Researcher: The target is a bacterial heavy metal transporter, possibly a single domain of it.

Target sequence: MESVTLRVPNISCGHCVKTIQRVVLDEVPGVATVSGDHETKTVTITFDAPATLDAIVATMTEWNYAPDR

Starting binder: SERLARELVEDLVEYARALGGPIVREVEEIGDIIMRLIAEGRVTRDVLKKANQLSDLLVMMLQGPESPEERRRIRREIEDAADDLMDEVDRLQ

Structure prediction before any mutation:
């Protein structure tokens, strides 16, 4: 089980966090949890195989929530 | 997934209703069309991303823009996003 915290500049509100949670959990197999803080504009994601950080980032980017590198 | 699509549309309509004003009728019509497309298996990812973008703008307006200038900008973006989404769903009907 891996855990990463990503900064996401486009997060403006709790709706953004809600969307990121739903799309990542729906579209990236192997993601266990997604939590976020719209005040700090961060999300924390826990995952195992087959999920990869690259797949998580790609999904978030496609939905216009590209994280900082 | 169909569940993700329905949840996104439900939130969109809820935000428009919370904001009120002339946008409500247009967003409700958009929502009805998207729900039909979902039921027919014809909704696209582009439609859902546009719906989410409109939701983001509506929530920004609900939170209270920092200035009259920012309020005008967001209002224009809402109008443009709603028109763009309506055009796309009409094309798919």
């Amino acid at each position: 089980m891996e855990s990463v915290t990503l900064r996401v500049p486009n997060i403006s509100c709790g709706h953004c966090v809600k969307t990121i949670q739903r799309v990542v959990l729906d579209e990236v197999p192997g993601v266990a949890t997604v939590s976020g803080d719209h005040e700090t504009k961060t999300v924390t994601i826990t995952f195992d195989a087959p999920a990869t950080l690259d797949a998580i980032v790609a999904t978030m980017t496609e939905w216009n929530y590209a994280p900082d590198r | 997934s169909e569940r993700l699509a329905r949840e996104l549309v439900e939130d969109l309509v809820e935000y428009a209703r919370a904001l009120g004003g002339p946008i409500v009728r247009e967003v409700e019509e958009i929502g009805d069309i998207i729900m039909r497309l979902i039921a027919e298996g014809r909704v696209t990812r582009d439609v859902l991303k546009k719906a989410n973008q409109l939701s983001d703008l509506l929530v920004m307006m609900l939170q209270g823009p920092e200035s009259p200038e920012e309020r005008r900008r967001i209002r224009r973006e809402i109008e443009d996003a709603a028109d763009d989404l309506m055009d796309e769903v009409d094309r798919l009907q």

Modeller: All structures and binding effects discussed here are computed predictions, not laboratory measurements.

Researcher: What does D56M+V59S do in the binder's third helix?

Modeller: Predicted affinity holds about steady, so the starting binder remains the working design. Binder D56 hydrogen-bonds to target Y65, whereas methionine lies against target C16, and binder N52 also loses its bond to Y65. Meanwhile, the smaller S59 gives up most of valine's contact with target C13. The gain and losses may roughly cancel.

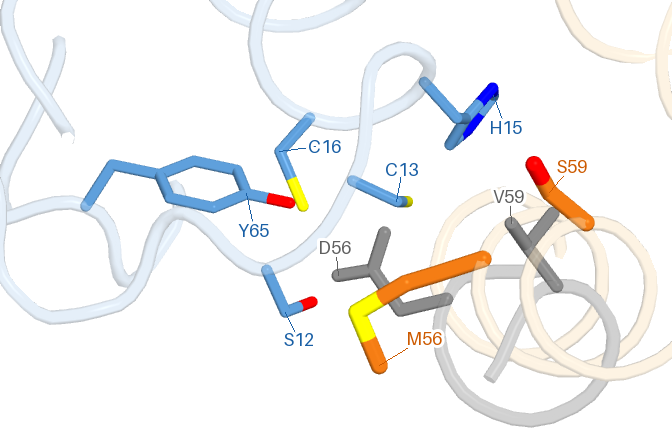
D56M+V59S near target S12, C13, H15, C16 and Y65, with old side chains gray, new ones orange and target residues blue. In every panel, a dashed line is a polar contact in that particular model; a bond that most other predictions lack is treated as absent in the text.

Researcher: How about E7D+Y15E+D56S?

Modeller: Predicted affinity falls. In the binder's first helix, E7 forms a salt bridge with target R22, which the shorter aspartate hardly reaches. Binder Y15 both rests on and hydrogen-bonds to target H15, while glutamate only grazes it. S56 loses the bond to target Y65. All three side chains shrink, so lost reach is a plausible cause.

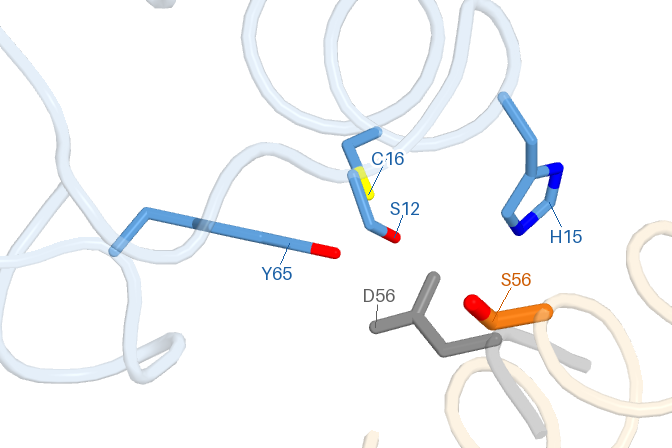
D56S beside target S12, H15, C16 and Y65.

Researcher: What happens with D11Y+D56N+M60A?

Modeller: This candidate also lowers predicted affinity. Binder D11, in the first helix, pairs with the positive charges of target K18 and R22. Tyrosine trades those salt bridges for contact with target H15, probably a poor exchange. N56 keeps only a faint touch on target C16 and Y65, and A60 loses methionine's marginal contact with target S12.

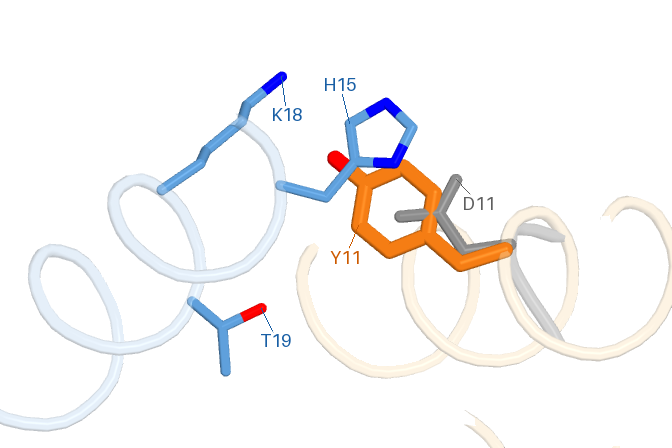
D11Y near target H15, K18 and T19, with the old binder laid onto the new pose.

Researcher: And N52D+S55A, both in the third helix?

Modeller: Predicted affinity drops, though the local contacts don't show why. Binder D52 keeps asparagine's hydrogen bonds to target H15, T19 and Y65, and A55 sits against H15 as serine does. The losses are farther away, where binder L4 leaves target D26 and binder L8 leaves target W63.

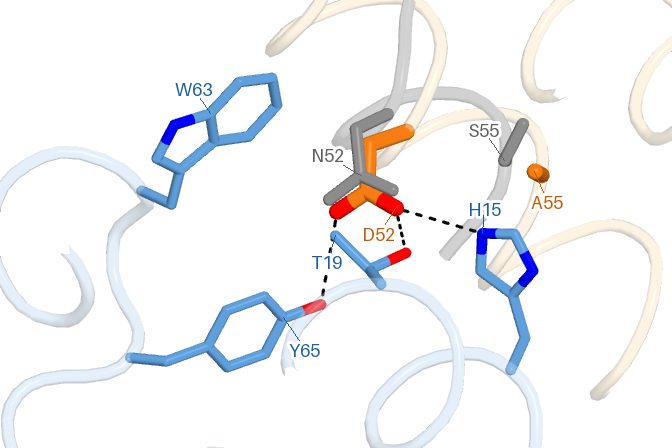
N52D+S55A with target H15, T19, W63 and Y65.

Researcher: What about L4Y+Q53R+D56P?

Modeller: There is a steep fall in predicted affinity, and no reliable bound structure emerges. Binder L4, early in the first helix, normally nestles against target R22, V23 and D26, where tyrosine may be too bulky. Proline at 56 cannot donate a backbone hydrogen bond and could distort the third helix. Binder Q53 only brushes target N64 to begin with. Which mutation matters most is unresolved.

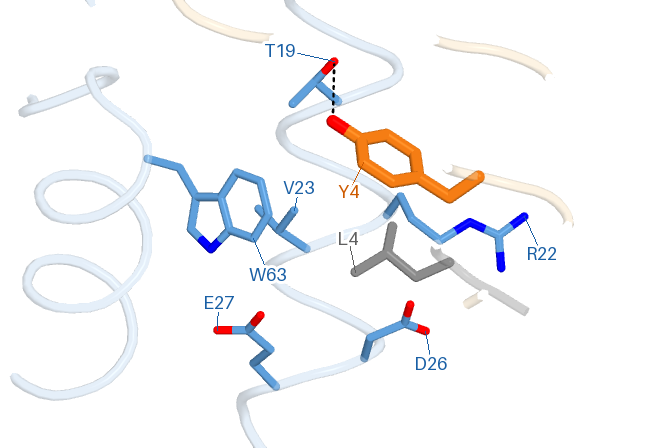
L4Y with target T19, R22, V23, D26, E27 and W63.

Researcher: How does L4I+K49Q+D56Y compare with the working design?

Modeller: Its predicted affinity is lower. Binder I4 keeps target R22 and D26 but loses V23. In the third helix, Q49 lies on target W63 as lysine does, though without the positive charge. Y56 reaches target S12 and C16, but both it and binder N52 lack the earlier bonds to target Y65. The cost can't be assigned to one mutation.

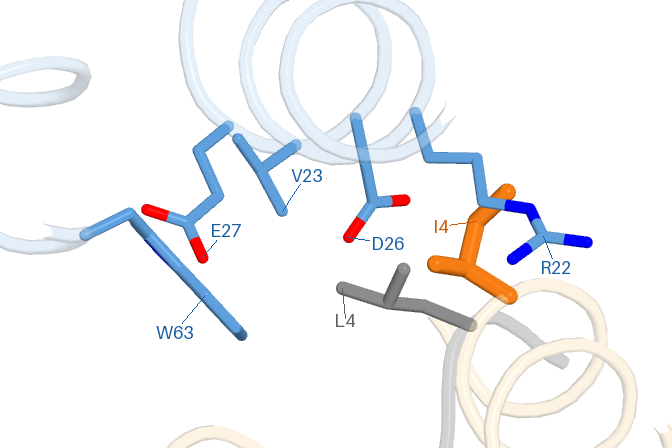
L4I near target R22, V23, D26, E27 and W63.

Researcher: What comes of E7Y+D11P+R45K?

Modeller: Predicted affinity goes down. Binder Y7 lies against target K18 and R22 but has no charge to pair with them, and P11 makes no lasting contact. In the third helix, K45 preserves arginine's salt bridges to target E27 and E62. I would suspect the first helix, which loses its acidic partners for K18 and R22 and acquires a proline.

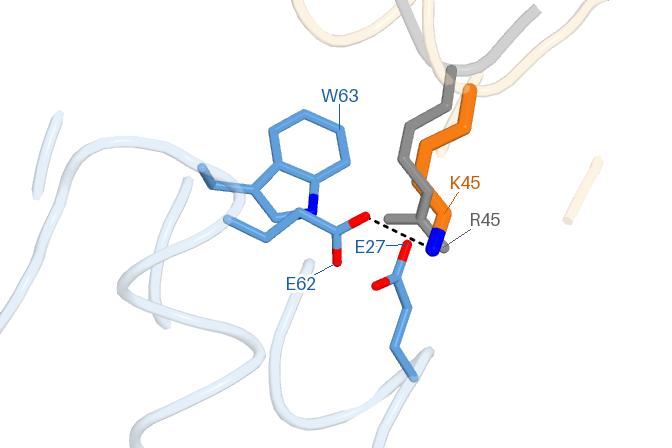
R45K facing target E27, E62 and W63.

Researcher: Suppose the mutations are Y15W+R45W+L48R?

Modeller: Predicted affinity falls sharply, and the binder's placement becomes too uncertain to read new contacts. Tryptophan at 45 cannot replace arginine's salt bridges to target E27 and E62, and at 15 it lacks the hydroxyl of the tyrosine that bonds to target H15. R48 puts a charge where leucine skims target W63. Any of these could contribute.

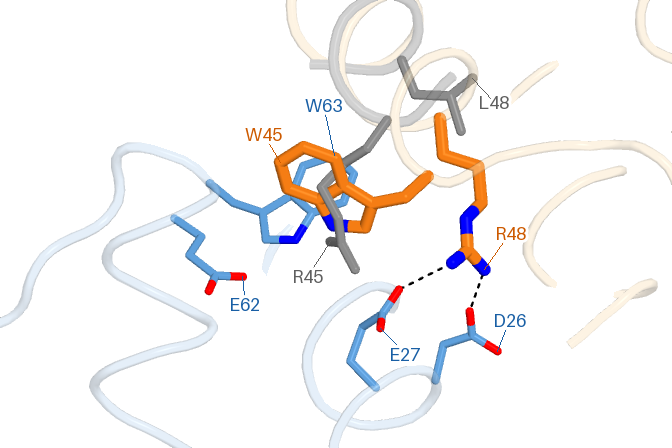
R45W+L48R with target D26, E27, E62 and W63.

Researcher: Where does S1D+N52Q+D56L land?

Modeller: Far below the working design in predicted affinity, again without a trustworthy complex. Binder S1, at the chain's tip, hydrogen-bonds to target D26, so aspartate would bring like charges together. Glutamine at 52 may be too long for asparagine's bonds to target H15, T19 and Y65, and L56 has no polar group for Y65. These explanations remain guesses.

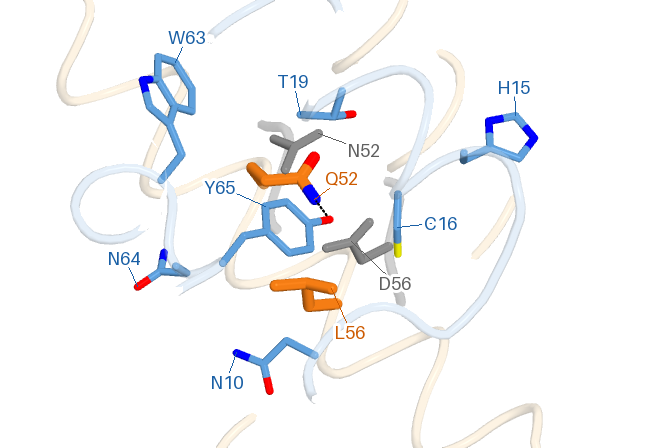
N52Q+D56L with target N10, H15, C16, T19, W63, N64 and Y65.

Researcher: What is the effect of E7R+D11T+Q53N?

Modeller: Predicted affinity declines. Binder R7 still touches target R22, but a salt bridge has become a meeting of positive charges. T11 loses aspartate's bridges to target K18 and R22, and N53 loses glutamine's slight contact with target N64. Binder D56 gains a hydrogen bond to target H15, apparently too little to offset the poorer charge match.

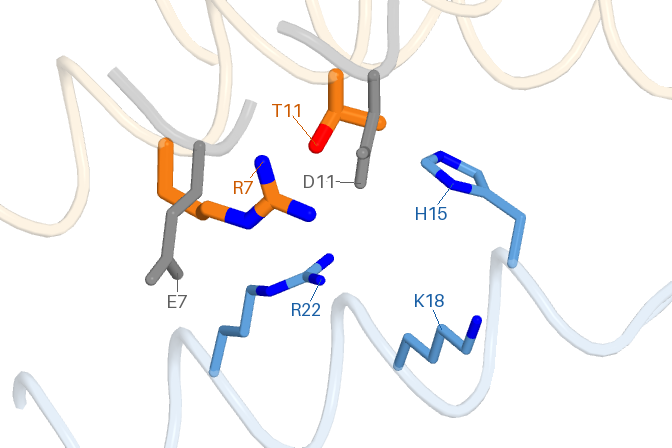
E7R+D11T near target H15, K18 and R22.

Researcher: And R45K+S55N?

Modeller: Down goes predicted affinity, despite the similar chemistry. Binder K45 still bridges target E27 and E62, and N55 still rests on target H15. Binder L4 slips away from target D26, while binder D11 and K49 pick up contacts with target H15 and E62, respectively. These shifts offer no clear explanation.

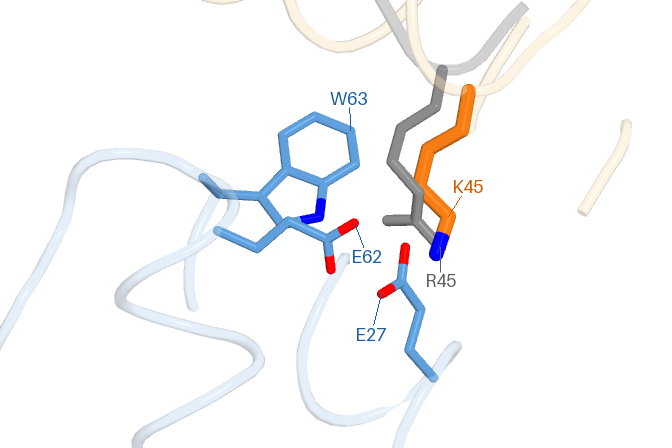
R45K beside target E27, E62 and W63.

Researcher: How does L8K+K49R fare?

Modeller: The fall in predicted affinity is large. Binder L8, in the first helix, covers the ring of target W63, whereas lysine hydrogen-bonds to target T19 instead. R49 keeps W63 and adds contact with target E62, but binder L4 loses target R22 and D26, and binder S1 loses its backbone bond to D26. A charge at this hydrophobic spot may unseat the start of the helix.

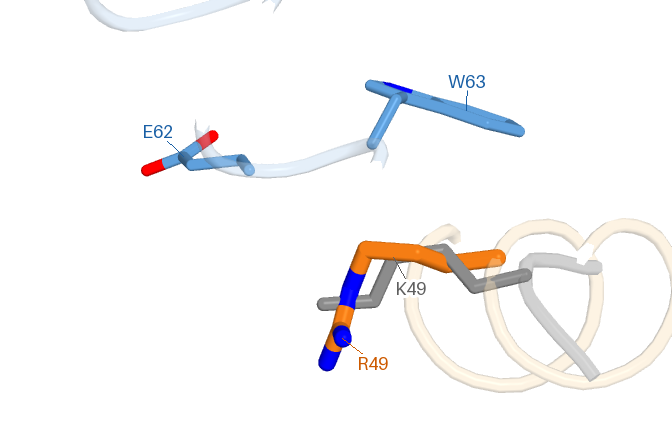
K49R next to target E62 and W63.

Researcher: What does L4P+Q53L give?

Modeller: A much lower predicted affinity. Of leucine's target partners, binder P4 keeps only D26, and L53 has no stable contact. Binder E7 no longer lies against target R22, nor binder L8 against target W63. Proline probably disturbs the first helix as well as covering less surface, although its effect isn't isolated.

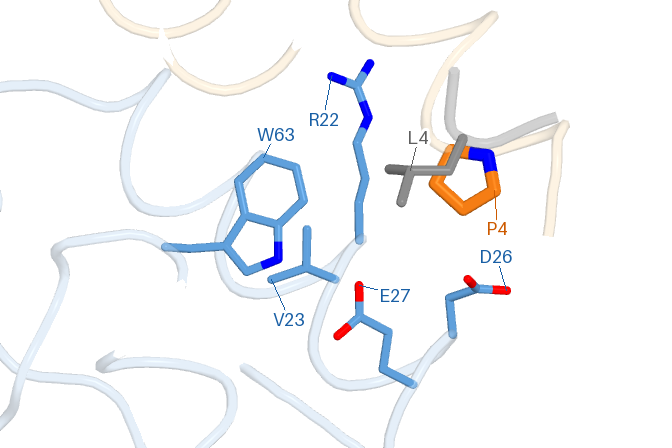
L4P with target R22, V23, D26, E27 and W63.

Researcher: What about E7R+Q53N+I78L?

Modeller: Predicted affinity falls here too. Binder R7 again sets a positive charge beside target R22, while N53 now hydrogen-bonds to target N64. Position 78, in the binder's fourth helix, has no consistent target contact with either residue. Repulsion is a reasonable suspect, though both candidates with E7R also carry Q53N.

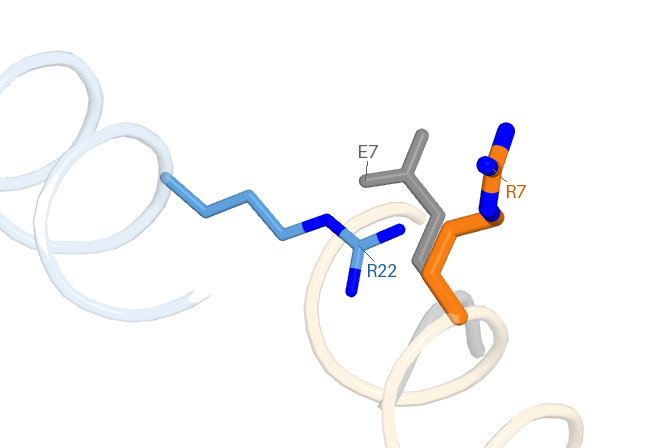
E7R beside target R22.

Researcher: How does S1N+E7L+Q53Y turn out?

Modeller: It reduces predicted affinity. Binder N1 still hydrogen-bonds to target D26, but serine's backbone bond is gone. L7 touches target R22 without glutamate's salt bridge, and Y53, despite its size, hardly meets target N64. The missing polar interactions may account for the drop.

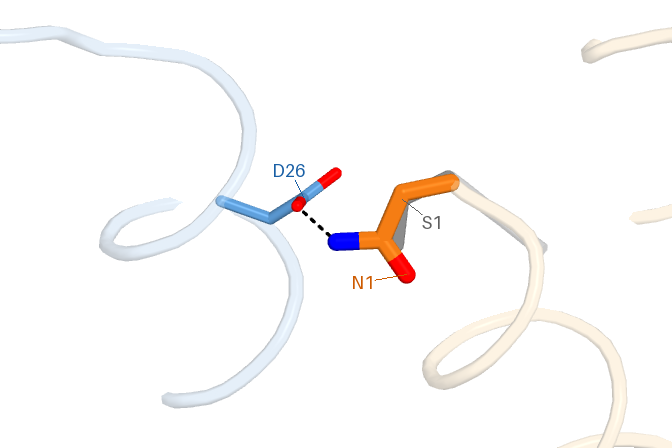
S1N next to target D26.

Researcher: What happens with N52D+D56M?

Modeller: Predicted affinity rises greatly, and this becomes the working design. Binder D52 holds the hydrogen bonds to target H15, T19 and Y65, while M56 exchanges its predecessor's bond to Y65 for close contact with target S12 and C16.

Neither mutation brought a predicted gain with its earlier partner, so they may depend on each other. With M56 before, binder N52 lost Y65, which D52 now retains. And D52 previously sat a helical turn from binder D56, a possible repulsion that methionine removes.

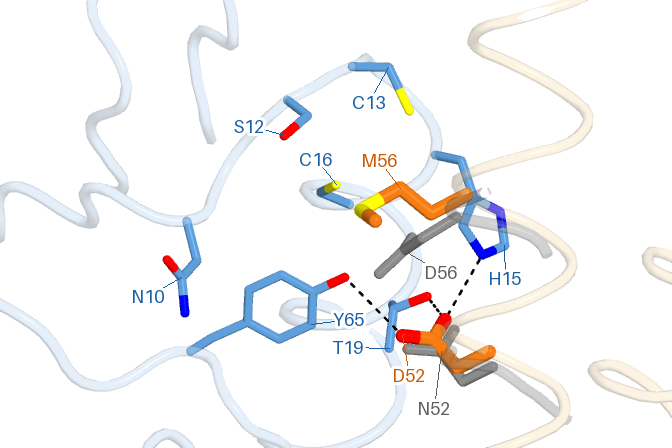
N52D+D56M with target N10, S12, C13, H15, C16, T19 and Y65.

Researcher: What does L4I+V59S+M60L do on top of that?

Modeller: Predicted affinity rises again, and these mutations are kept too. The contacts don't explain the gain. Binder I4 retains target R22 and D26 but loses V23 and W63, S59 draws back from target C13 and H15, and L60 rests on target S12 as methionine does. L4I and V59S each appeared in an earlier candidate with no predicted gain, and none of the three is tested alone.

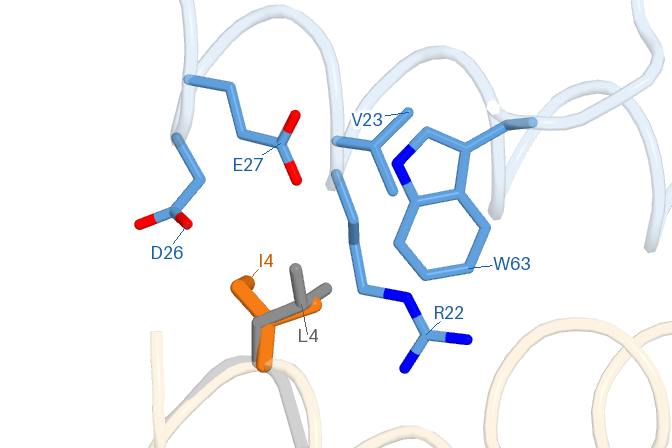
L4I alongside target R22, V23, D26, E27 and W63.

Researcher: Which design is best overall?

Modeller: That last candidate, which carries L4I+N52D+D56M+V59S+M60L. Its predicted affinity is far above the starting binder's, and its interface is modelled with confidence.

Final binder: SERIARELVEDLVEYARALGGPIVREVEEIGDIIMRLIAEGRVTRDVLKKADQLSMLLSLMLQGPESPEERRRIRREIEDAADDLMDEVDRLQ

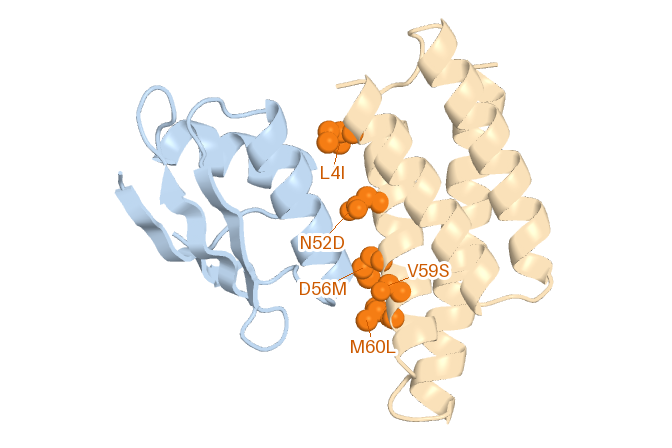
The whole final complex, with the target pale blue, the binder pale orange and side chains that differ from the start as orange spheres.

Researcher: So what does this target want from a binder?

Modeller: The predictions favor matched charges and close-fitting nonpolar side chains on the first and third helices. In the first, they favor binder S1 hydrogen-bonding to target D26, which also pairs with binder R3, and an acidic D11 facing target K18 and R22. Leucine or isoleucine suits position 4, L8 covers target W63, and Y15 engages target H15.

In the third helix, binder R45 bridges target E27 and E62, while L48 and K49 lie against W63. The largest predicted gain comes from pairing binder D52, bonded to target H15, T19 and Y65, with M56 against target S12 and C16. Binder S55 and L60 add contact with H15 and S12.

The predictions argue against prolines in these helices, a positive charge at binder position 7 or 8, and giving up the charges at 11 and 45. Every candidate changes several residues, so these preferences are firmer for combinations than for any single mutation.